# Designing a minibinder against a Spiroplasma phosphatase-domain protein

A tyrosine on a helix, with leucines and an isoleucine nearby, marks this site on the tyrosine specific protein phosphatases domain-containing protein from Spiroplasma. The binder is an 84-residue miniprotein that meets it mainly through two helices. All structures and binding effects here come from computation, not measurement.

Target sequence: MPRKLVIDNLAVGNQFLIPVDIENKVIISDVYFNLLCYDRTAIARKKGYLLWEHKIILKLFDYYNIDNISKITIIAGLKFLNEKVKTETTYLACYDGISQSSALAFIYLVANKVIPLLPFEEAIVYFLTNYYSLMKLNQGIYDFLKQHYPYTTLNELAQAKWKDFHG

Starting binder: PPKLSDEEIRRAAGLVLQAGSDLDKYSDGDPDAYSDVTYLGHTFRVYSNKGVVRVETMNPDSPDGLEALRRVRAVVKAPLDNLR

Co-folded model of the target and the binder:
């Protein structure tokens, strides 16, 4: 899938065509997590994420059972997006750009009030219509998105400094 | 083995990267450990050591085998280089 611009500073796409001209990368991939966990230049190496100044690698959260979805991994992704997207270009990817990366983009847009506060189902339709029509969610991710909507609590937890943030 | 489309090359590269990830997780840094990945008649031998993925073809006598190797290597290498 070619990358798609969601808002001016945020693009969503696949993990194979990562643009070299975008300042920051958020990559949701167990494969890249395992291959890059040996890189000693990482600022933090946690169970759910690997952090650098201009990239973060997140473990997968595409489980069908909501109980298996790592909340802390998603909050780390949101925290990184909150720090970067307002002023810098950011590429957000999972394997194909359809599920996990688009779900995290949705969380970001709702939490930052880019999407107006609507009933959850209407917010999903608003996102599909105005920002990213390719999103498809498995039941676990859908249930997670619904349970935590409108993500105020997740966004509050994302305000902690990285040194105080548990992965 | 047949000539592979761009999409089939990307799928092969994904299988190679998965094999590399598994090797790093389970092989305890043995540089001689490998995993063979077969896809659409091509067999790729994958090595990985501390995130450095290396791939060879088990079909080196086929021009289409060598071309598939070249293309898979490029797709595997580019994102790893970009993320390092």
């Amino acid at each position: 899938m070619p990358r798609k611009l969601v808002i001016d500073n945020l693009a969503v796409g696949n993990q194979f065509l990562i643009p070299v001209d975008i300042e920051n990368k958020v990559i949701i991939s167990d494969v890249y997590f395992n291959l890059l966990c040996y890189d000693r230049t990482a600022i933090a190496r946690k169970k759910g994420y690997l952090l650098w100044e201009h990239k973060i690698i997140l473990k997968l959260f595409d489980y069908y059972n909501i109980d298996n979805i790592s909340k802390i991994t998603i909050i780390a992704g949101l925290k990184f997006l909150n720090e970067k997207v307002k002023t810098e270009t950011t590429y957000l990817a999972c394997y194909d750009g359809i599920s996990q990366s688009s779900a995290l983009a949705f969380i970001y847009l709702v939490a930052n009030k880019v999407i107006p506060l609507l009933p959850f189902e209407e917010a999903i339709v608003y996102f599909l219509t105005n920002y990213y029509s390719l999103m498809k969610l498995n039941q676990g991710i859908y249930d997670f998105l619904k349970q935590h909507y409108p993500y105020t609590t997740l966004n509050e937890l994302a305000q902690a400094k990285w040194k105080d943030f548990h992965g | 083995p047949p000539k592979l489309s761009d999409e089939e090359i990307r799928r092969a590269a994904g299988l190679v990267l998965q094999a590399g990830s598994d090797l790093d997780k389970y092989s305890d840094g043995d540089p001689d450990a490998y995993s063979d990945v077969t896809y659409l008649g091509h067999t790729f031998r994958v090595y990985s050591n501390k995130g450095v993925v290396r791939v060879e073809t088990m079909n080196p006598d086929s021009p289409d085998g060598l071309e598939a190797l070249r293309r898979v290597r490029a797709v595997v290498k580019a994102p790893l280089d970009n993320l390092r």

At the start, binder helix 2 lies against target Ile18, Tyr32, Leu35 and Leu36, while helix 1 meets target Val31, Asn34 and Tyr38. Every swap is made in the binder, and each variant is compared with its parent, the best design so far.

1. What happens on swapping lysine 50 to valine and glycine 51 to isoleucine? The variant scores below the parent and has no reliable bound pose. In the parent, loop residue Lys50 rests against target Tyr38, and Gly51 grazes target Leu35 and Tyr38. Branched side chains may crowd or strain this loop, though neither swap is tested alone.

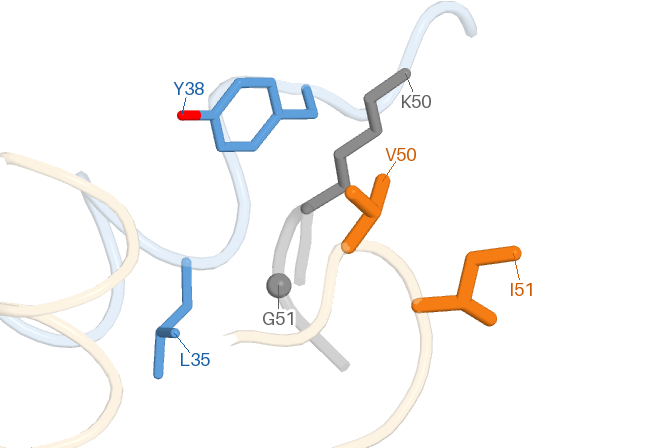
Lysine 50 to valine and glycine 51 to isoleucine, overlaid on the parent's pose, with old side chains gray, new ones orange, and target Leu35 and Tyr38 blue. Throughout, dashed lines are the polar contacts of just the one model drawn; a bond that most other predictions lack is treated as absent in the text.

2. How does the binder's end respond to asparagine 82 to tryptophan and arginine 84 to tryptophan? The modelled interface deteriorates, and the binder's placement becomes uncertain. The parent's Asn82 hydrogen-bonds to the backbone of target Ile18, and its Arg84 lies against target Leu36. Two bulky rings may be unable to reproduce that fit.

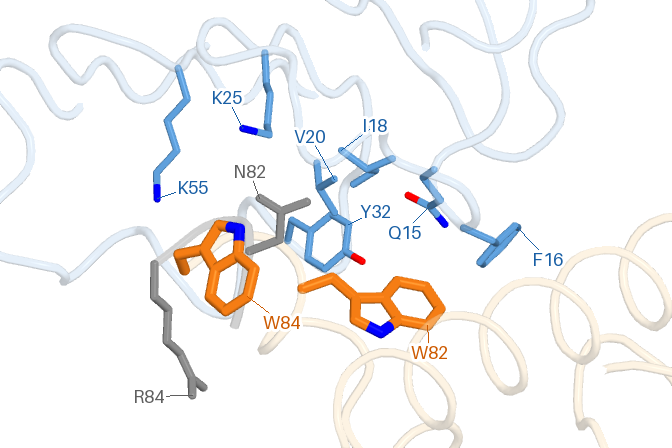
Asparagine 82 to tryptophan and arginine 84 to tryptophan, near target Phe16, Ile18 and Tyr32.

3. What comes of combining lysine 50 to tryptophan, glycine 51 to leucine and proline 79 to valine? Together they are expected to reduce affinity. They alter both the loop beside target Tyr38 and the helix 2 proline that sits against target Tyr32. No dependable pose emerges to show which change matters.

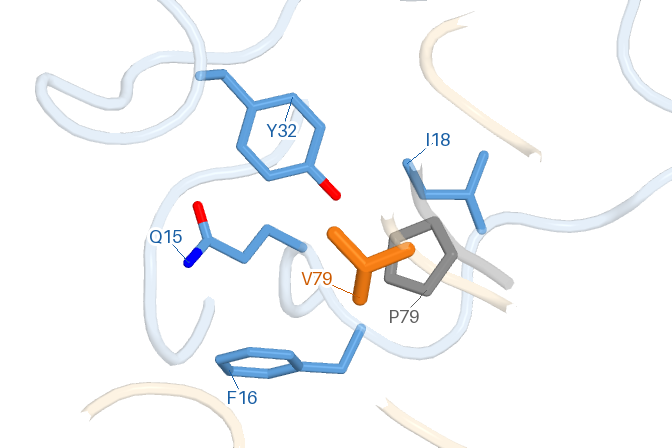
Proline 79 to valine, with target Gln15, Phe16, Ile18 and Tyr32.

4. What does leucine 80 to arginine do in helix 2? It scores below the parent, with no convincing bound arrangement. Binder Leu80 nestles against target Tyr32 and Leu35, so the swap probably puts a charge where a nonpolar side chain fits better.

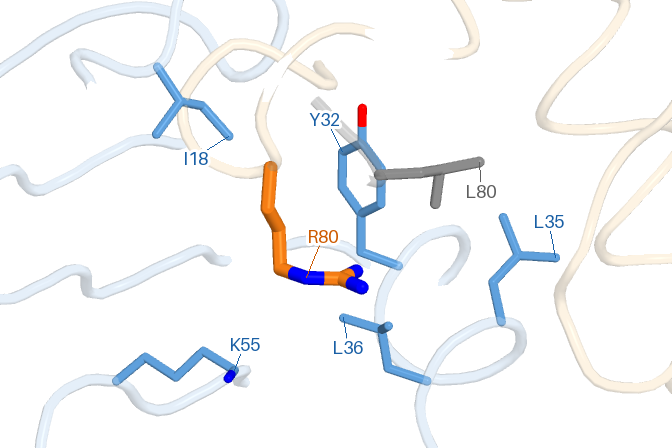
Leucine 80 to arginine, overlaid on the parent's pose near target Tyr32, Leu35 and Leu36.

5. Does arginine 11 to glutamine matter in helix 1? Predicted affinity is about the same, and the parent stays. Arg11 has no steady target contact, whereas Gln11 hydrogen-bonds to target Tyr95. The new bond may merely repay the cost of displacing water.

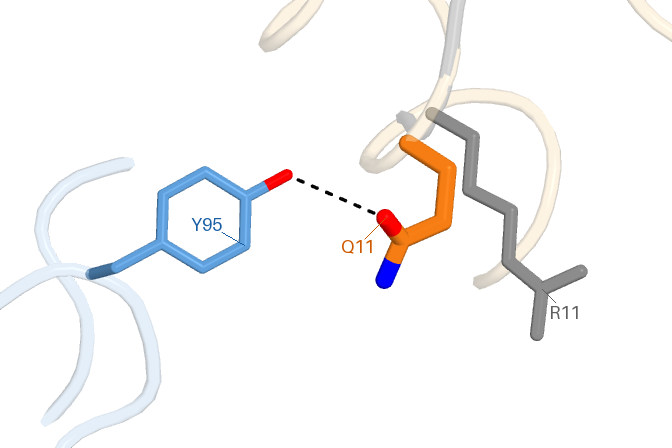
Arginine 11 to glutamine, beside target Tyr95.

6. How do valine 75 to alanine and leucine 83 to valine fare in helix 2? The modelled interface deteriorates, leaving no trustworthy pose. Binder Val75 makes no lasting target contact. Binder Leu83, however, sits among target Ile18, Lys25, Tyr32 and Leu36 and forms a backbone hydrogen bond with target Lys55, making its replacement the likelier cause.

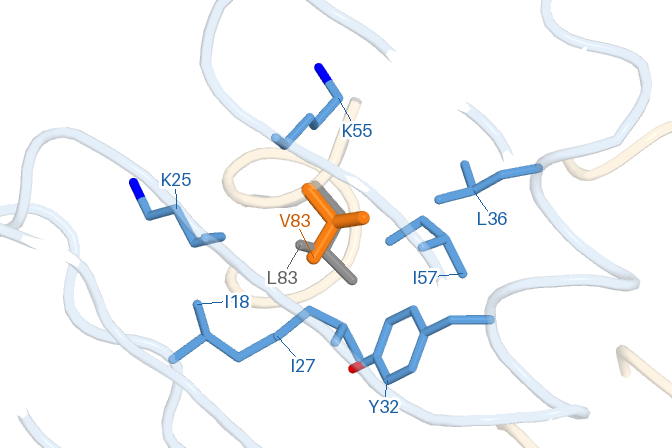
Leucine 83 to valine, among target Ile18, Lys25, Tyr32 and Leu36.

7. What about leucine 83 to valine alone? This swap is expected to reduce affinity, and the pose is again unresolved, so the change at 83 suffices for a loss. Valine is shorter and less suited to a helix, and it may fail to span target Ile18, Tyr32 and Leu36.

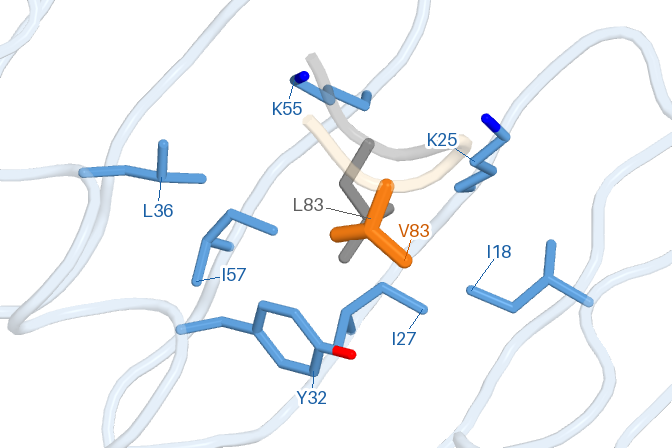
Leucine 83 to valine, with target Ile18, Tyr32, Leu36 and Lys55.

8. What follows from leucine 80 to tyrosine with leucine 83 to methionine? The pair scores below the parent and cannot be placed with confidence. Both binder leucines contact target Tyr32. Their replacements remain largely hydrophobic, which suggests that shape also counts at one or both positions.

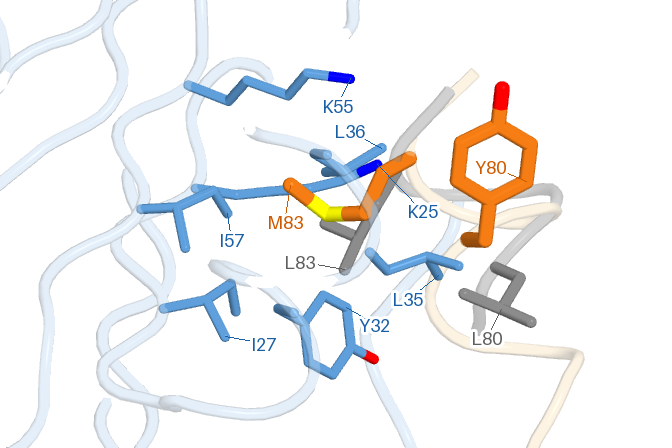
Leucine 80 to tyrosine and leucine 83 to methionine, near target Tyr32, Leu35 and Leu36.

9. How does helix 1 take serine 21 to histidine and aspartate 24 to serine? The modelled interface deteriorates, with no settled pose. In the parent, Ser21 touches target Val31 and hydrogen-bonds to target Asn34, while Asp24 meets target Tyr38 through packing and a backbone hydrogen bond. Histidine may be too large for serine's place, but the two effects cannot be separated.

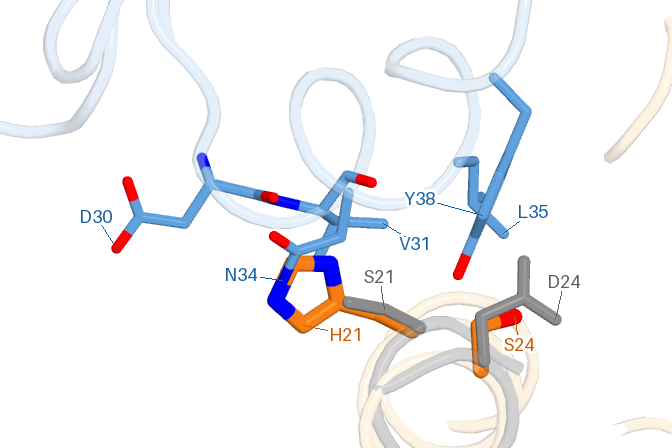
Serine 21 to histidine and aspartate 24 to serine, overlaid on the parent's pose by target Val31, Asn34 and Tyr38.

10. What is the effect of aspartate 24 to isoleucine? The variant scores about level with the parent and is not kept. Ile24 leans on target Leu35 instead of Tyr38, and binder Lys50 also loses that tyrosine. The new nonpolar contact may roughly offset these losses.

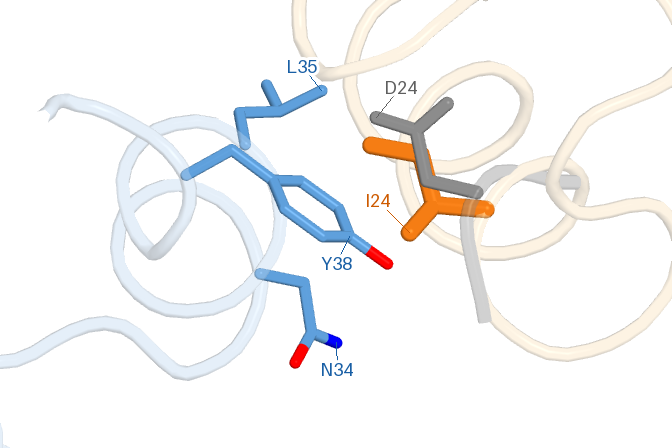
Aspartate 24 to isoleucine, with target Asn34, Leu35 and Tyr38.

11. How does leucine 83 to tyrosine compare? It is expected to reduce affinity and yields no reliable pose. The polar-tipped ring may be too big for the space among target Ile18, Tyr32 and Leu36. With the smaller valine also disfavored, this spot seems to select for leucine's size and shape.

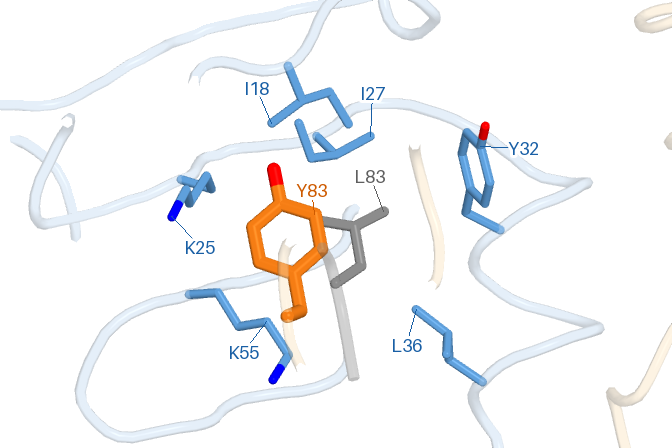
Leucine 83 to tyrosine, overlaid on the parent's pose among target Ile18, Tyr32 and Leu36.

12. What does aspartate 24 to glutamate bring? The modelled interface improves, and this variant becomes the parent. Glu24 keeps the charge on a longer side chain, yet only brushes target Asn34, Leu35 and Tyr38. Aspartate's hold on Tyr38 is gone, as is that of binder Lys50, while binder Leu17 now meets target Tyr32. Helix 1 may settle differently, but the contacts at 24 do not explain the gain.

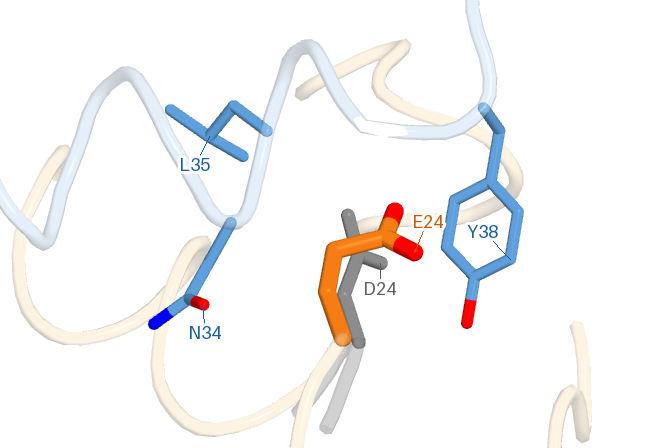
Aspartate 24 to glutamate, with target Asn34, Leu35 and Tyr38.

13. Where do glutamine 18 to phenylalanine and lysine 25 to glutamine lead? The variant scores below the parent. Binder Phe18 presses on target Val31 and binder Gln25 on target Asn34, where the old residues made only glancing contact. Binder Leu17, though, loses a contact with target Phe16, so closer local packing may come at a cost elsewhere.

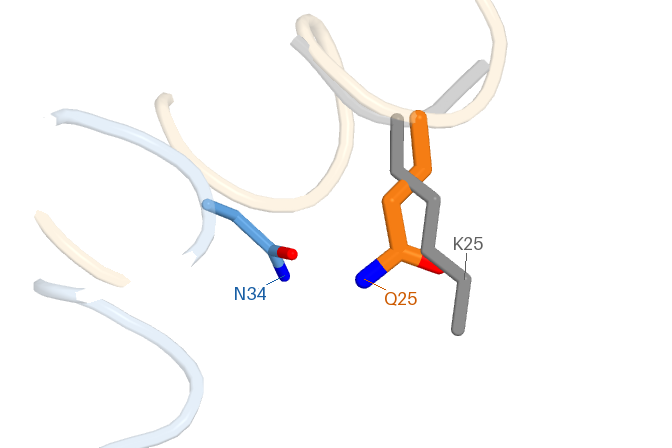
Lysine 25 to glutamine, beside target Asn34.

14. What results from glycine 20 to alanine, lysine 25 to glutamate and arginine 71 to alanine? The variant scores far above the parent, and all three swaps carry forward. Ala20, like the glycine, only grazes target Leu35, and position 71 has no steady target contact before or after. Glu25 still skims target Asn34 and now also approaches target Lys59. Elsewhere, target Tyr38 gains a hydrogen bond from binder Glu24 and regains binder Lys50. Alanine may steady helix 1, and an acid should suit Lys59 better than another lysine, but no single swap can be credited.

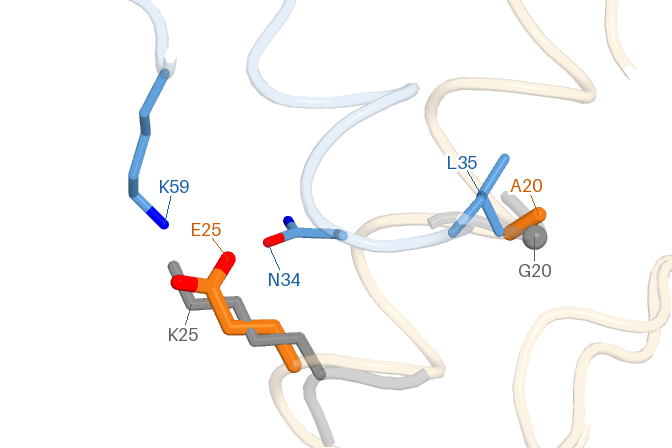
Lysine 25 to glutamate and glycine 20 to alanine, with target Asn34, Leu35 and Lys59.

15. Do alanine 68 to valine and alanine 78 to leucine make a difference? They are expected to reduce affinity. Neither helix 2 position touches the target consistently in either design, so the contacts offer no explanation. The added bulk might disturb the binder's own fold.

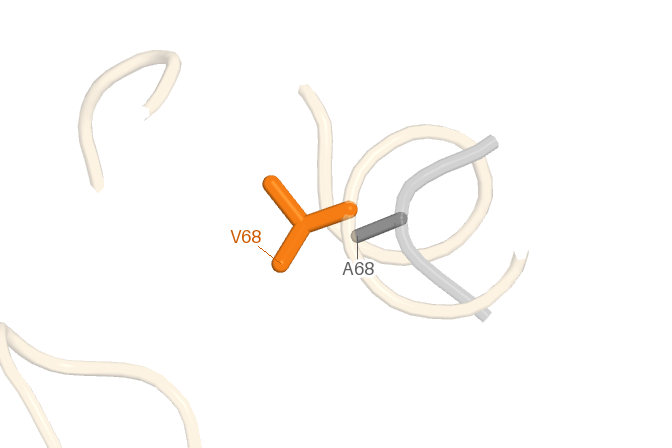
Alanine 68 to valine, with no target residue near enough to show.

16. How do aspartate 22 to lysine and glutamate 24 to glutamine play out? The modelled interface deteriorates. Position 22 still has no steady target partner, while Gln24 loses glutamate's hydrogen bond and packing with target Tyr38. Binder Lys50 also leaves Tyr38, and binder Leu83 leaves target Ile57. The looser hold on Tyr38 is a plausible cause, although the more positive charge of helix 1 could contribute.

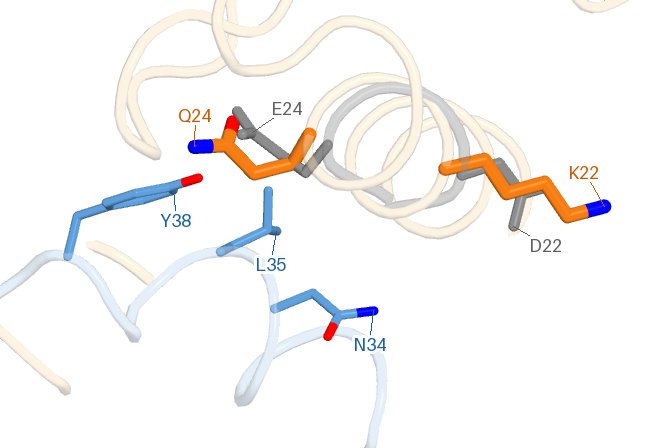
Aspartate 22 to lysine and glutamate 24 to glutamine, with target Asn34, Leu35 and Tyr38.

17. What happens with glutamine 18 to arginine and serine 35 to threonine? The pair is expected to enhance affinity and is kept. Where Gln18 hardly reached target Val31, Arg18 lies against it and forms a salt bridge with target Asp30, though binder Leu83 loses its contact with target Ile57. Binder position 35, in strand 1, has no steady target contact either way. Arginine is thus the likelier contributor, but it is not tested alone.

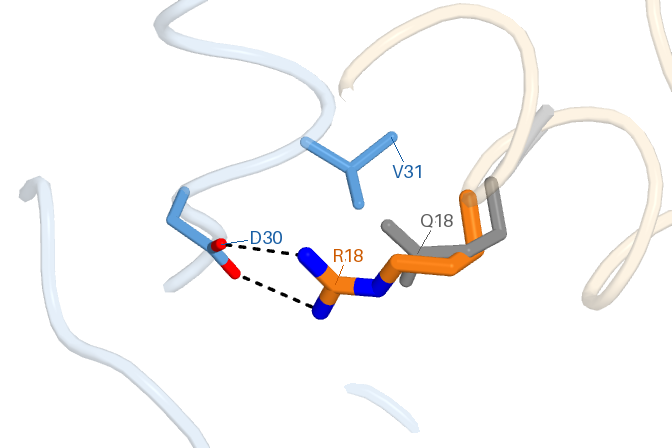
Glutamine 18 to arginine, with target Asp30 and Val31.

The best design overall is variant 17, which scores far above the start and has a confidently predicted interface. It carries glutamine 18 to arginine, glycine 20 to alanine, aspartate 24 to glutamate, lysine 25 to glutamate, serine 35 to threonine and arginine 71 to alanine.

Final binder: PPKLSDEEIRRAAGLVLRAASDLEEYSDGDPDAYTDVTYLGHTFRVYSNKGVVRVETMNPDSPDGLEALRAVRAVVKAPLDNLR

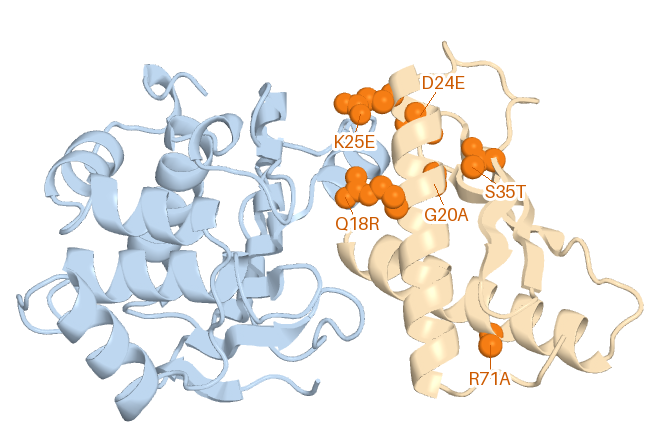
The final complex, with the target pale blue, the binder pale orange and side chains that differ from the start as orange spheres.

The predictions favor a closely fitted nonpolar center, with binder Leu17, Pro79, Leu80 and Leu83 around target Tyr32, and binder Val53 against target Leu35. Beside it, binder Asn82 bonds to the backbone of target Ile18, and binder Arg10 and Arg84 rest on target Phe16 and Leu36, respectively.

Along helix 1, they favor matched polar partners: arginine at 18 for target Asp30, a small serine at 21 for target Asn34, glutamate at 24 for target Tyr38, and glutamate at 25, which forms a salt bridge with target Lys59 in the final model. Much of this evidence comes from combined swaps.

The predictions argue most directly against arginine at binder position 80 and valine or tyrosine at 83. Less certainly, they disfavor large hydrophobic or branched residues at 50 and 51, paired tryptophans at 82 and 84, added bulk at 68 and 78, and removing the acids at 22 and 24 together.